Researcher: The target is biliverdin-producing heme oxygenase from Myxococcia.

Target sequence: MQRLSRTLIHLNVVTREHHAAADAPWLDLMGATVSQRAYTAHLIKMYGFEAPLESAFHYTPGLAALVDLRARMRAGLIVQDLMRLGLGPARIAQLKQHFVTFSAPAEALGWMYVAERSTLLHGAIRRHLAQRIPDIAAASAYLSAYDGVVAARWSDLGNALDTIAQVPSVKRQLLRAAHQGFLALCEWYRDGVALRSVGT

Starting binder: DDDDDDWDSKDLRLVLKLLKAAKNNDIEKFIELLEEMAKHFSPEFVYWFASYLDYYADKDDDDIEDLEERYYAFLRFFRRYR

Backbone model:
């Protein structure tokens, strides 16, 4: 039986103003005419956001005591998928990234919540793409990363959030961090995402 | 599994209370109602609902008929993505 996290629910409610914008690029992949090019462009964008984020989590003191960081590593799966979609290692190494650092676990967990939210959509998007793009299953490792374990990953995140949120000032830092993470993600989507205009 | 094709007025009234609690930022009431929802739905459905409930809650409207339309839109969304 899955335990409900009060802090995770609180985060969800108070960040709701960002959800439509954060979800829109994912939901665009559910269109009837989705293409391999659109999928590849979105993966490139997610790599640029998630790869530096995973590095920042690794270097955040105390975070590994709260969550299993190894279990949440997905950027390497994006690399595998991009290679199968035709990008060589040299090209991937040149992809633009959104670099970030965290001073405390509360900051990192706020951004982790932001990055983990789309995992609820991944299974459906993977199935949709498989019905519409020939042979795309071979390049769907990222979307499959949490198959069968989405609820466990959210429960474990909720436990970490409840632990750190016992101190009111730390809870405020967590909430501010989640807000900033959504702003950064939504700004990142606008900054040259292939699903949107690429002008910079 | 949590594929919920069988909706009745009890389930709808619970959803309407959840939508109102979320709109009012009443965290404790929202959690209480989610715990009640969890008696009939899988944990995954409950987290999905809490995570994407307000995706369709951009209207400032307490009309039950409008809230029904929001919930049915969410349910079609969830069934498509299951």

Modeller: All structures and binding effects here are computed, not measured, and may be mistaken.

Researcher: In the binder's second helix, I27 rests against target H10 and V13. What does I27→L do?

Modeller: It is predicted to be neutral, so the starting design remains the incumbent, our best so far. Leucine touches the same residues, suggesting that either branched hydrocarbon suits this spot.

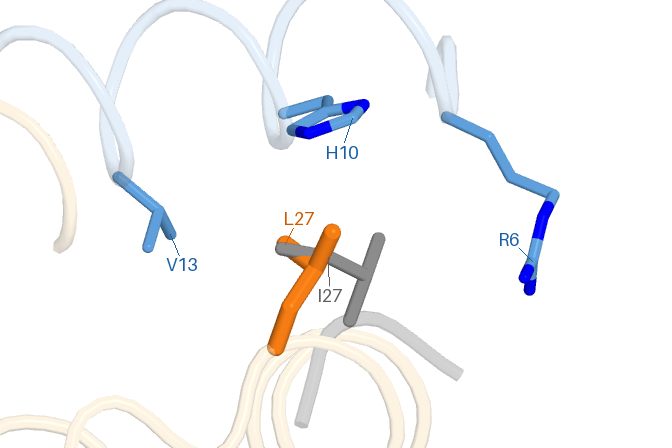
I27→L beside target R6, H10 and V13, with the old side chain gray, the new one orange and target residues blue. In every panel, a dashed line is a polar contact in that particular model; only those that persist from model to model count as bonds in the text.

Researcher: What about L34→D, in the same helix, where the leucine meets target I9?

Modeller: That scores below the incumbent, and the binder has no reliable placement. A charged carboxylate is probably a poor substitute against a hydrophobic side chain.

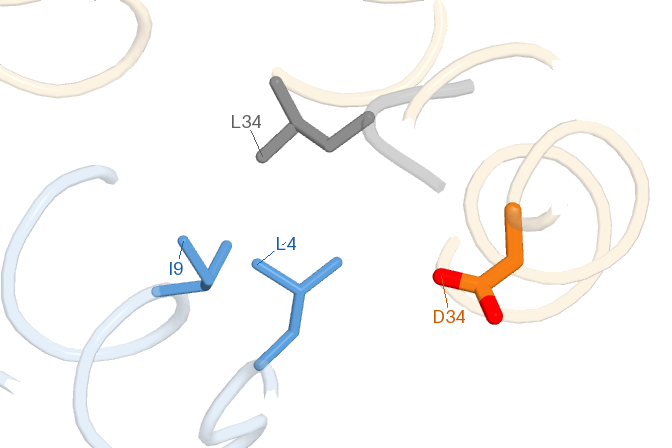
L34→D, overlaid on the earlier pose, near target L4 and I9.

Researcher: Take L19→H/Y47→L. Binder L19 has no stable target contact, while Y47, in the third helix, touches target L4 and L8 and hydrogen-bonds to the R3 backbone.

Modeller: The pair is predicted to be strongly beneficial and becomes the incumbent. The binder shifts, and its L47 nestles among target L4, L8, N12, L120 and W154, with a backbone hydrogen bond to N12. Binder S51 gains a hydrogen bond to target H19, while binder A22 and N25 lose theirs to target R16. Leucine plausibly fits this largely nonpolar pocket better than tyrosine. The binder's new histidine makes no lasting contact, but the two replacements' effects cannot be separated.

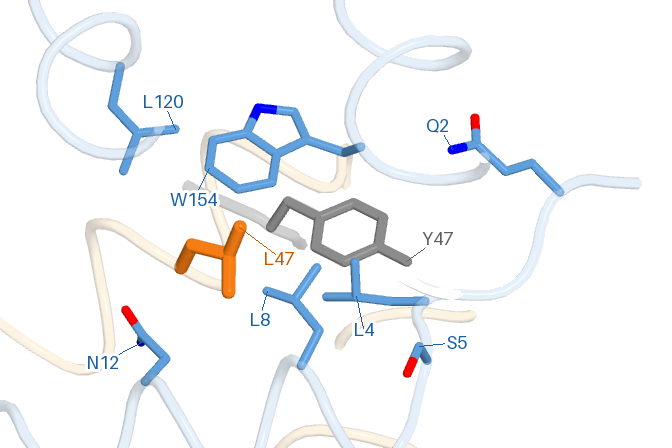
Y47→L among target residues including L4, L8, N12, L120 and W154.

Researcher: Binder L34 still lies against target I9. How does L34→W fare?

Modeller: Far below the incumbent, with no dependable pose. Tryptophan may be too bulky. Together with the aspartate result, this suggests the position needs both nonpolar character and moderate size.

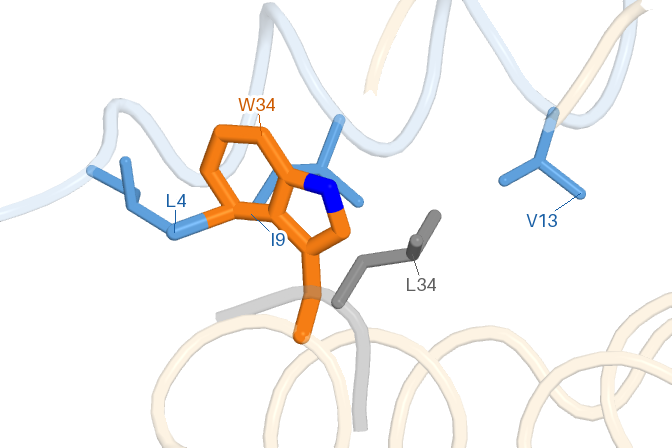
L34→W near target L4, I9 and V13.

Researcher: In the third helix, D54 lies against target R16 and forms a salt bridge with it. What happens with D54→Q?

Modeller: The replacement is predicted to be beneficial and is carried forward. Glutamine touches target V13 and R16 and hydrogen-bonds to the V13 backbone, while binder D58 takes over the salt bridge. The longer amide apparently adds an interaction without leaving the arginine unpaired.

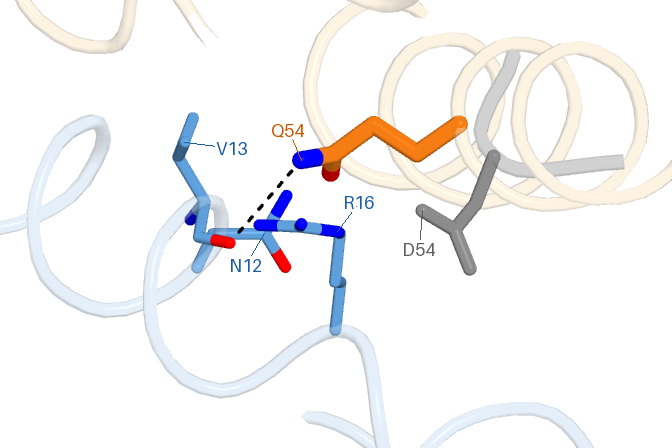
D54→Q with target N12, V13 and R16.

Researcher: And W48→Y? That third-helix tryptophan covers target D23, L120 and L121.

Modeller: This design scores above the incumbent and succeeds it. Tyrosine retains only the L121 contact, and elsewhere binder A38 reaches target L4. The smaller ring may let the helices settle better, though the contacts offer no clear explanation.

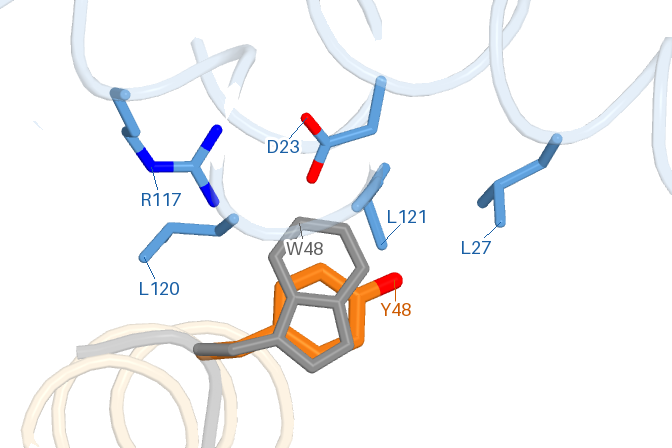
W48→Y near target D23, L27, R117, L120 and L121.

Researcher: Consider K39→E/P43→V. Binder K39, in the second helix, has no regular target partner, and P43, early in the third, touches target L4 and W154.

Modeller: The combination is predicted to be deleterious. Valine keeps those contacts and glutamate finds none, but binder L47 loses target L4, and binder Q54 loses its bond to the target backbone. Proline's rigidity may help position the helix, although the charge reversal could also be responsible.

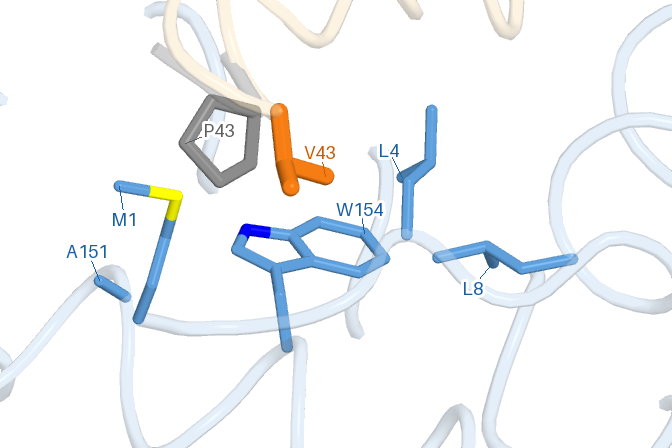
P43→V beside target residues including L4, L8 and W154.

Researcher: E35, in the second helix, sits against target R6 in a salt bridge. What comes of E35→Y?

Modeller: It falls far below the incumbent. Tyrosine touches target R6 and I9 but cannot form the salt bridge. Pairing with the arginine's charge seems more valuable than extra packing.

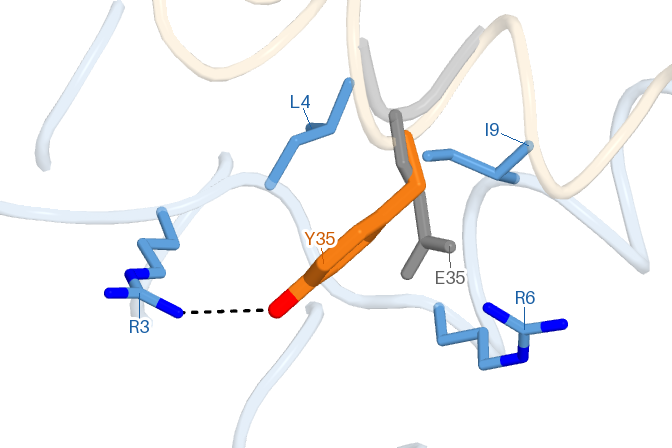
E35→Y with target R3, L4, R6 and I9.

Researcher: How about P43→V/A57→V? Binder P43 contacts target L4 and W154, while A57, farther along that helix, has no consistent target contact.

Modeller: The predicted effect is strongly deleterious. Binder V43 trades target L4 for A151 and keeps W154, while V57 stays uninvolved. Binder Q54 loses its bond to the target backbone, and Y55 leaves target A20. Valine suits helices less well than alanine, so the third helix may be disturbed, but neither replacement is isolated.

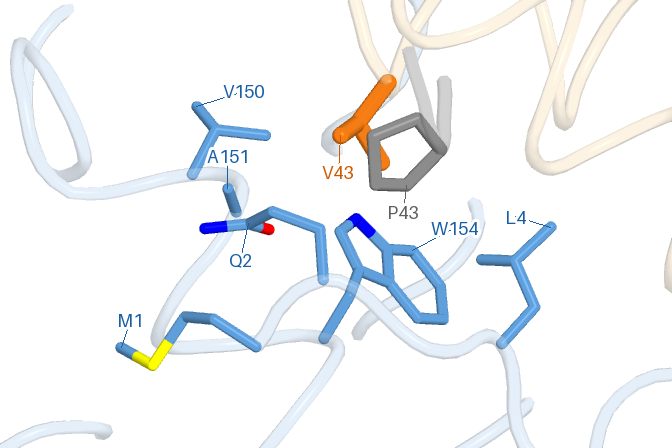
P43→V near target residues including L4, A151 and W154.

Researcher: The second helix's A38 touches target L4. What does A38→L give?

Modeller: A design that scores below the incumbent. Leucine still touches L4, but the pose moves, separating binder F30, I31 and E35 from target V13, H10 and R6, respectively. New contacts form, yet the larger side chain probably pushes the helix out of its preferred position.

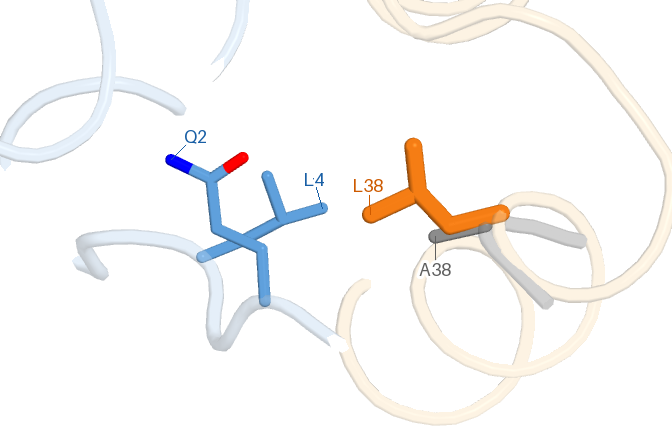
A38→L near target Q2 and L4, with the old binder overlaid on the new pose.

Researcher: In Y55→Q/A57→V, both positions are on the third helix. Y55 leans on target A20, and A57 has no lasting target partner.

Modeller: Together they are predicted to be deleterious. Binder Q55 only grazes A20, and V57 adds no stable contact. Binder Q54 switches its hydrogen bond from target V13 to R16, and binder D58 loses its salt bridge. Either the missing ring or the valine could unsettle this stretch.

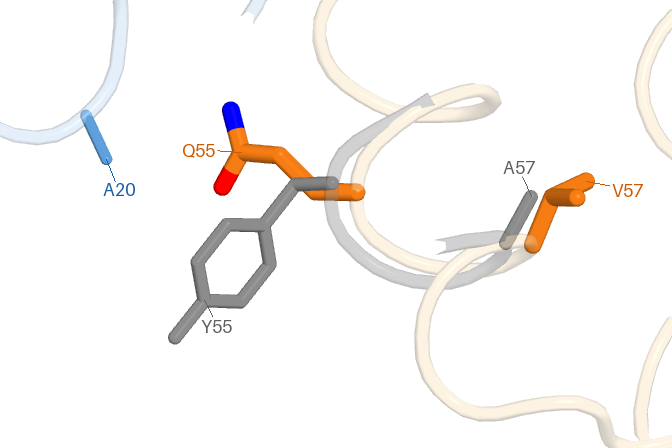
Y55→Q/A57→V with target A20.

Researcher: What of A57→V/R80→D? Binder A57 has no firm target contact, and R80, in the fourth helix, just brushes target R127.

Modeller: The incumbent scores above this pair. Neither new residue engages the target steadily, so no salt bridge with R127 emerges. Binder Q54 again abandons target V13 for R16. Every design with A57→V loses that V13 hydrogen bond, which casts suspicion on the valine, though it never appears alone.

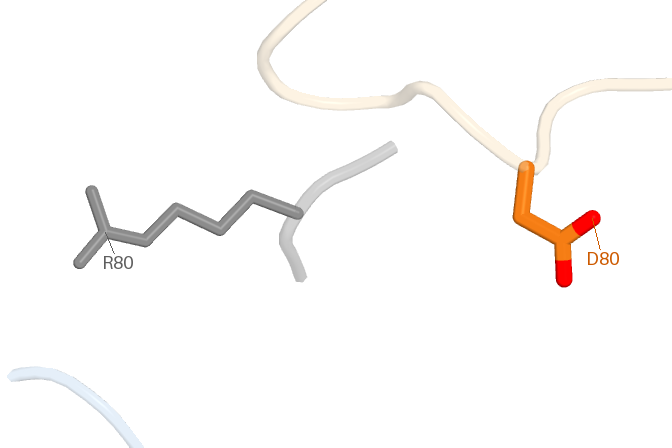
R80→D, with the old binder overlaid on the new pose and no target residue near enough to draw.

Researcher: Binder Q54 touches target V13 and R16 and bonds to the V13 backbone. What is the effect of Q54→N?

Modeller: It is predicted to be strongly deleterious. Asparagine keeps only the R16 contact, and binder L47 loses target L120. The amide is the same but sits one carbon closer to the helix, probably too short a reach for V13.

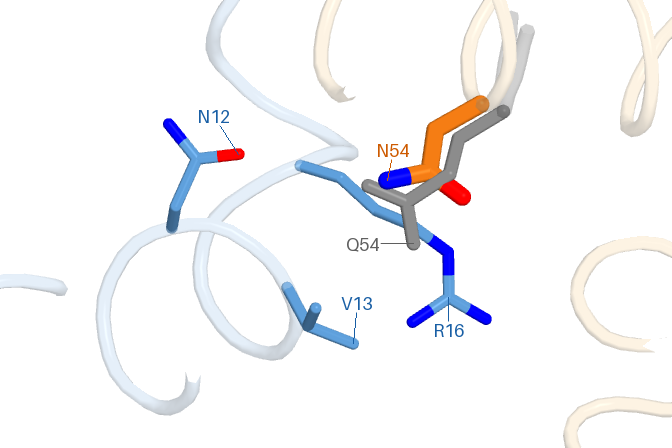
Q54→N beside target N12, V13 and R16.

Researcher: Take N25→D/I31→R. Binder N25, in a loop, skims target R16, and I31, in the second helix, contacts target R6, I9 and H10.

Modeller: This design scores far below the incumbent. Binder D25 gains a salt bridge with R16. Binder R31 still touches R6 and I9 but brings positive charge near target R3, and binder E35 loses its salt bridge with R6. Repulsion may outweigh the new pairing, though the individual contributions are unknown.

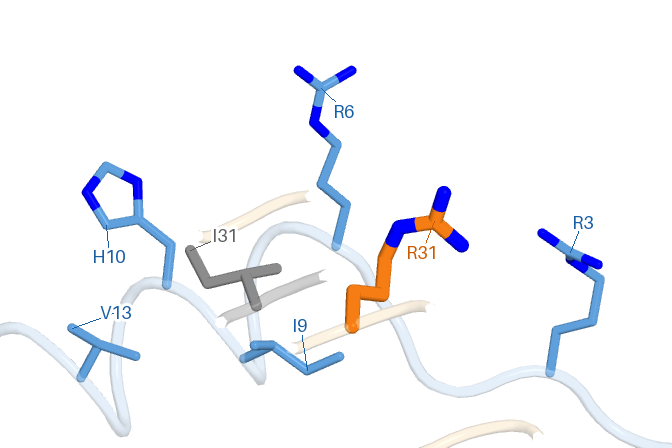
I31→R among target R3, R6, I9, H10 and V13.

Researcher: And Q54→M, replacing the glutamine that contacts target R16 and hydrogen-bonds to the V13 backbone?

Modeller: The prediction is deleterious. Methionine touches only R16, and binder D58 loses its salt bridge. It has the length but lacks a hydrogen-bond donor, while aspartate and asparagine are shorter. Glutamine seems to be preferred for combining reach with an amide.

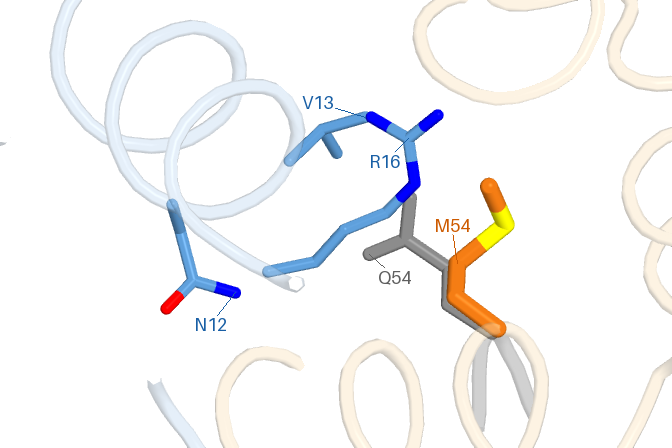
Q54→M near target N12, V13 and R16.

Researcher: Binder L47 sits among target L4, L8, N12, L120 and W154. How does L47→H compare?

Modeller: It lands far below the incumbent. Histidine keeps the backbone bond to N12 but no longer packs against L4 or N12, and binder P43 loses target W154. Like the original tyrosine, a flat ring with polar atoms probably suits this pocket less well than leucine.

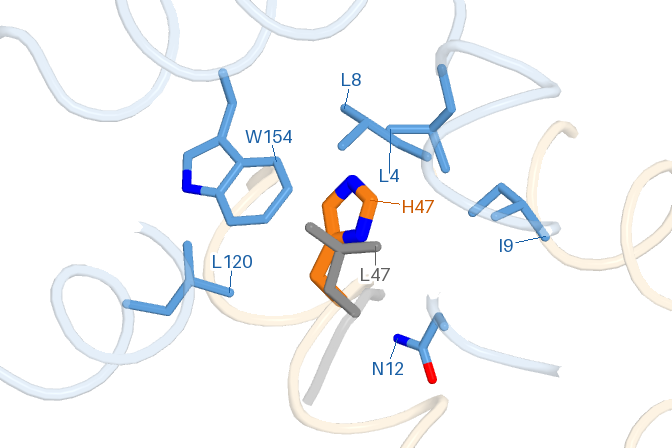
L47→H with target L4, L8, I9, N12, L120 and W154.

Researcher: At the binder's C-terminus, R82 makes a backbone hydrogen bond to target R127. What about R82→G?

Modeller: It is predicted to be neutral, and the incumbent stays. Glycine has no persistent target contact, so that terminal bond appears dispensable.

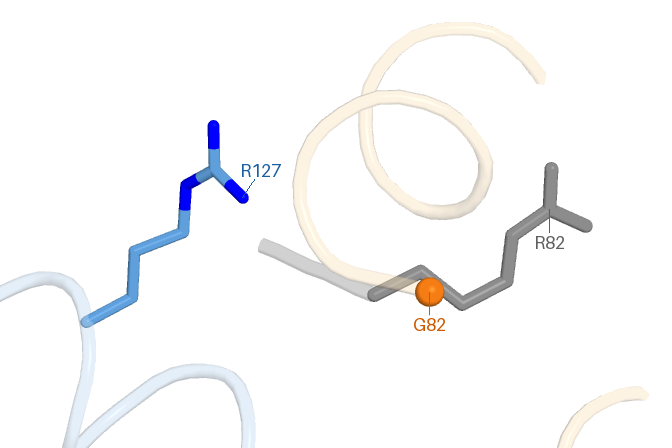
R82→G near target R127.

Researcher: Which design is best overall?

Modeller: The one carrying L19→H/Y47→L/W48→Y/D54→Q. It scores far above the start, with a confidently predicted interface.

Its sequence is: DDDDDDWDSKDLRLVLKLHKAAKNNDIEKFIELLEEMAKHFSPEFVLYFASYLQYYADKDDDDIEDLEERYYAFLRFFRRYR

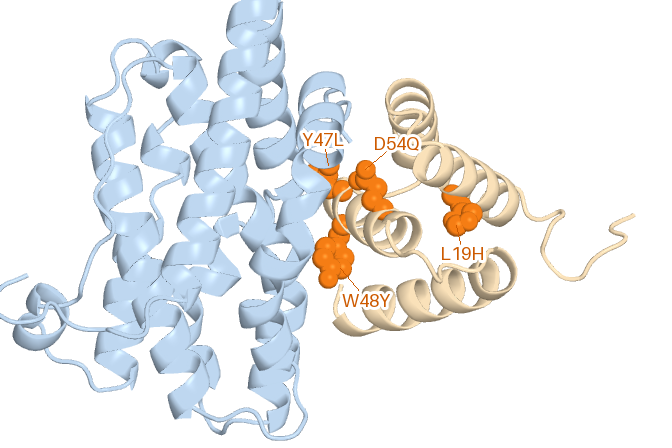
The final complex, with the target pale blue, the binder pale orange and side chains that differ from the start as orange spheres.

Researcher: What does this target want from a binder?

Modeller: The predictions favor close nonpolar packing from the binder's second and third helices, flanked by well-placed polar groups. Leucine at binder position 47 fills the pocket around target L4, L8, L120 and W154. Leucine at 34 meets target I9, a small alanine at 38 meets L4, and tyrosine at 48 is preferred to tryptophan beside L121. Position 27 accepts isoleucine or leucine.

Among polar contacts, the predictions favor glutamine at 54 reaching the target's V13 backbone and glutamate at 35 pairing with its R6. In the best model, binder D58 also pairs with target R16, and binder S51 bonds to target H19 and R117. Keeping binder I31, P43, Y55 and A57 looks prudent, though that evidence comes only from paired replacements.

The things to avoid are polar rings at 47, negative charge or great bulk at 34, a larger side chain at 38, losing the acid at 35, a short or nonpolar residue at 54, and probably positive charge near the target's R3 and R6.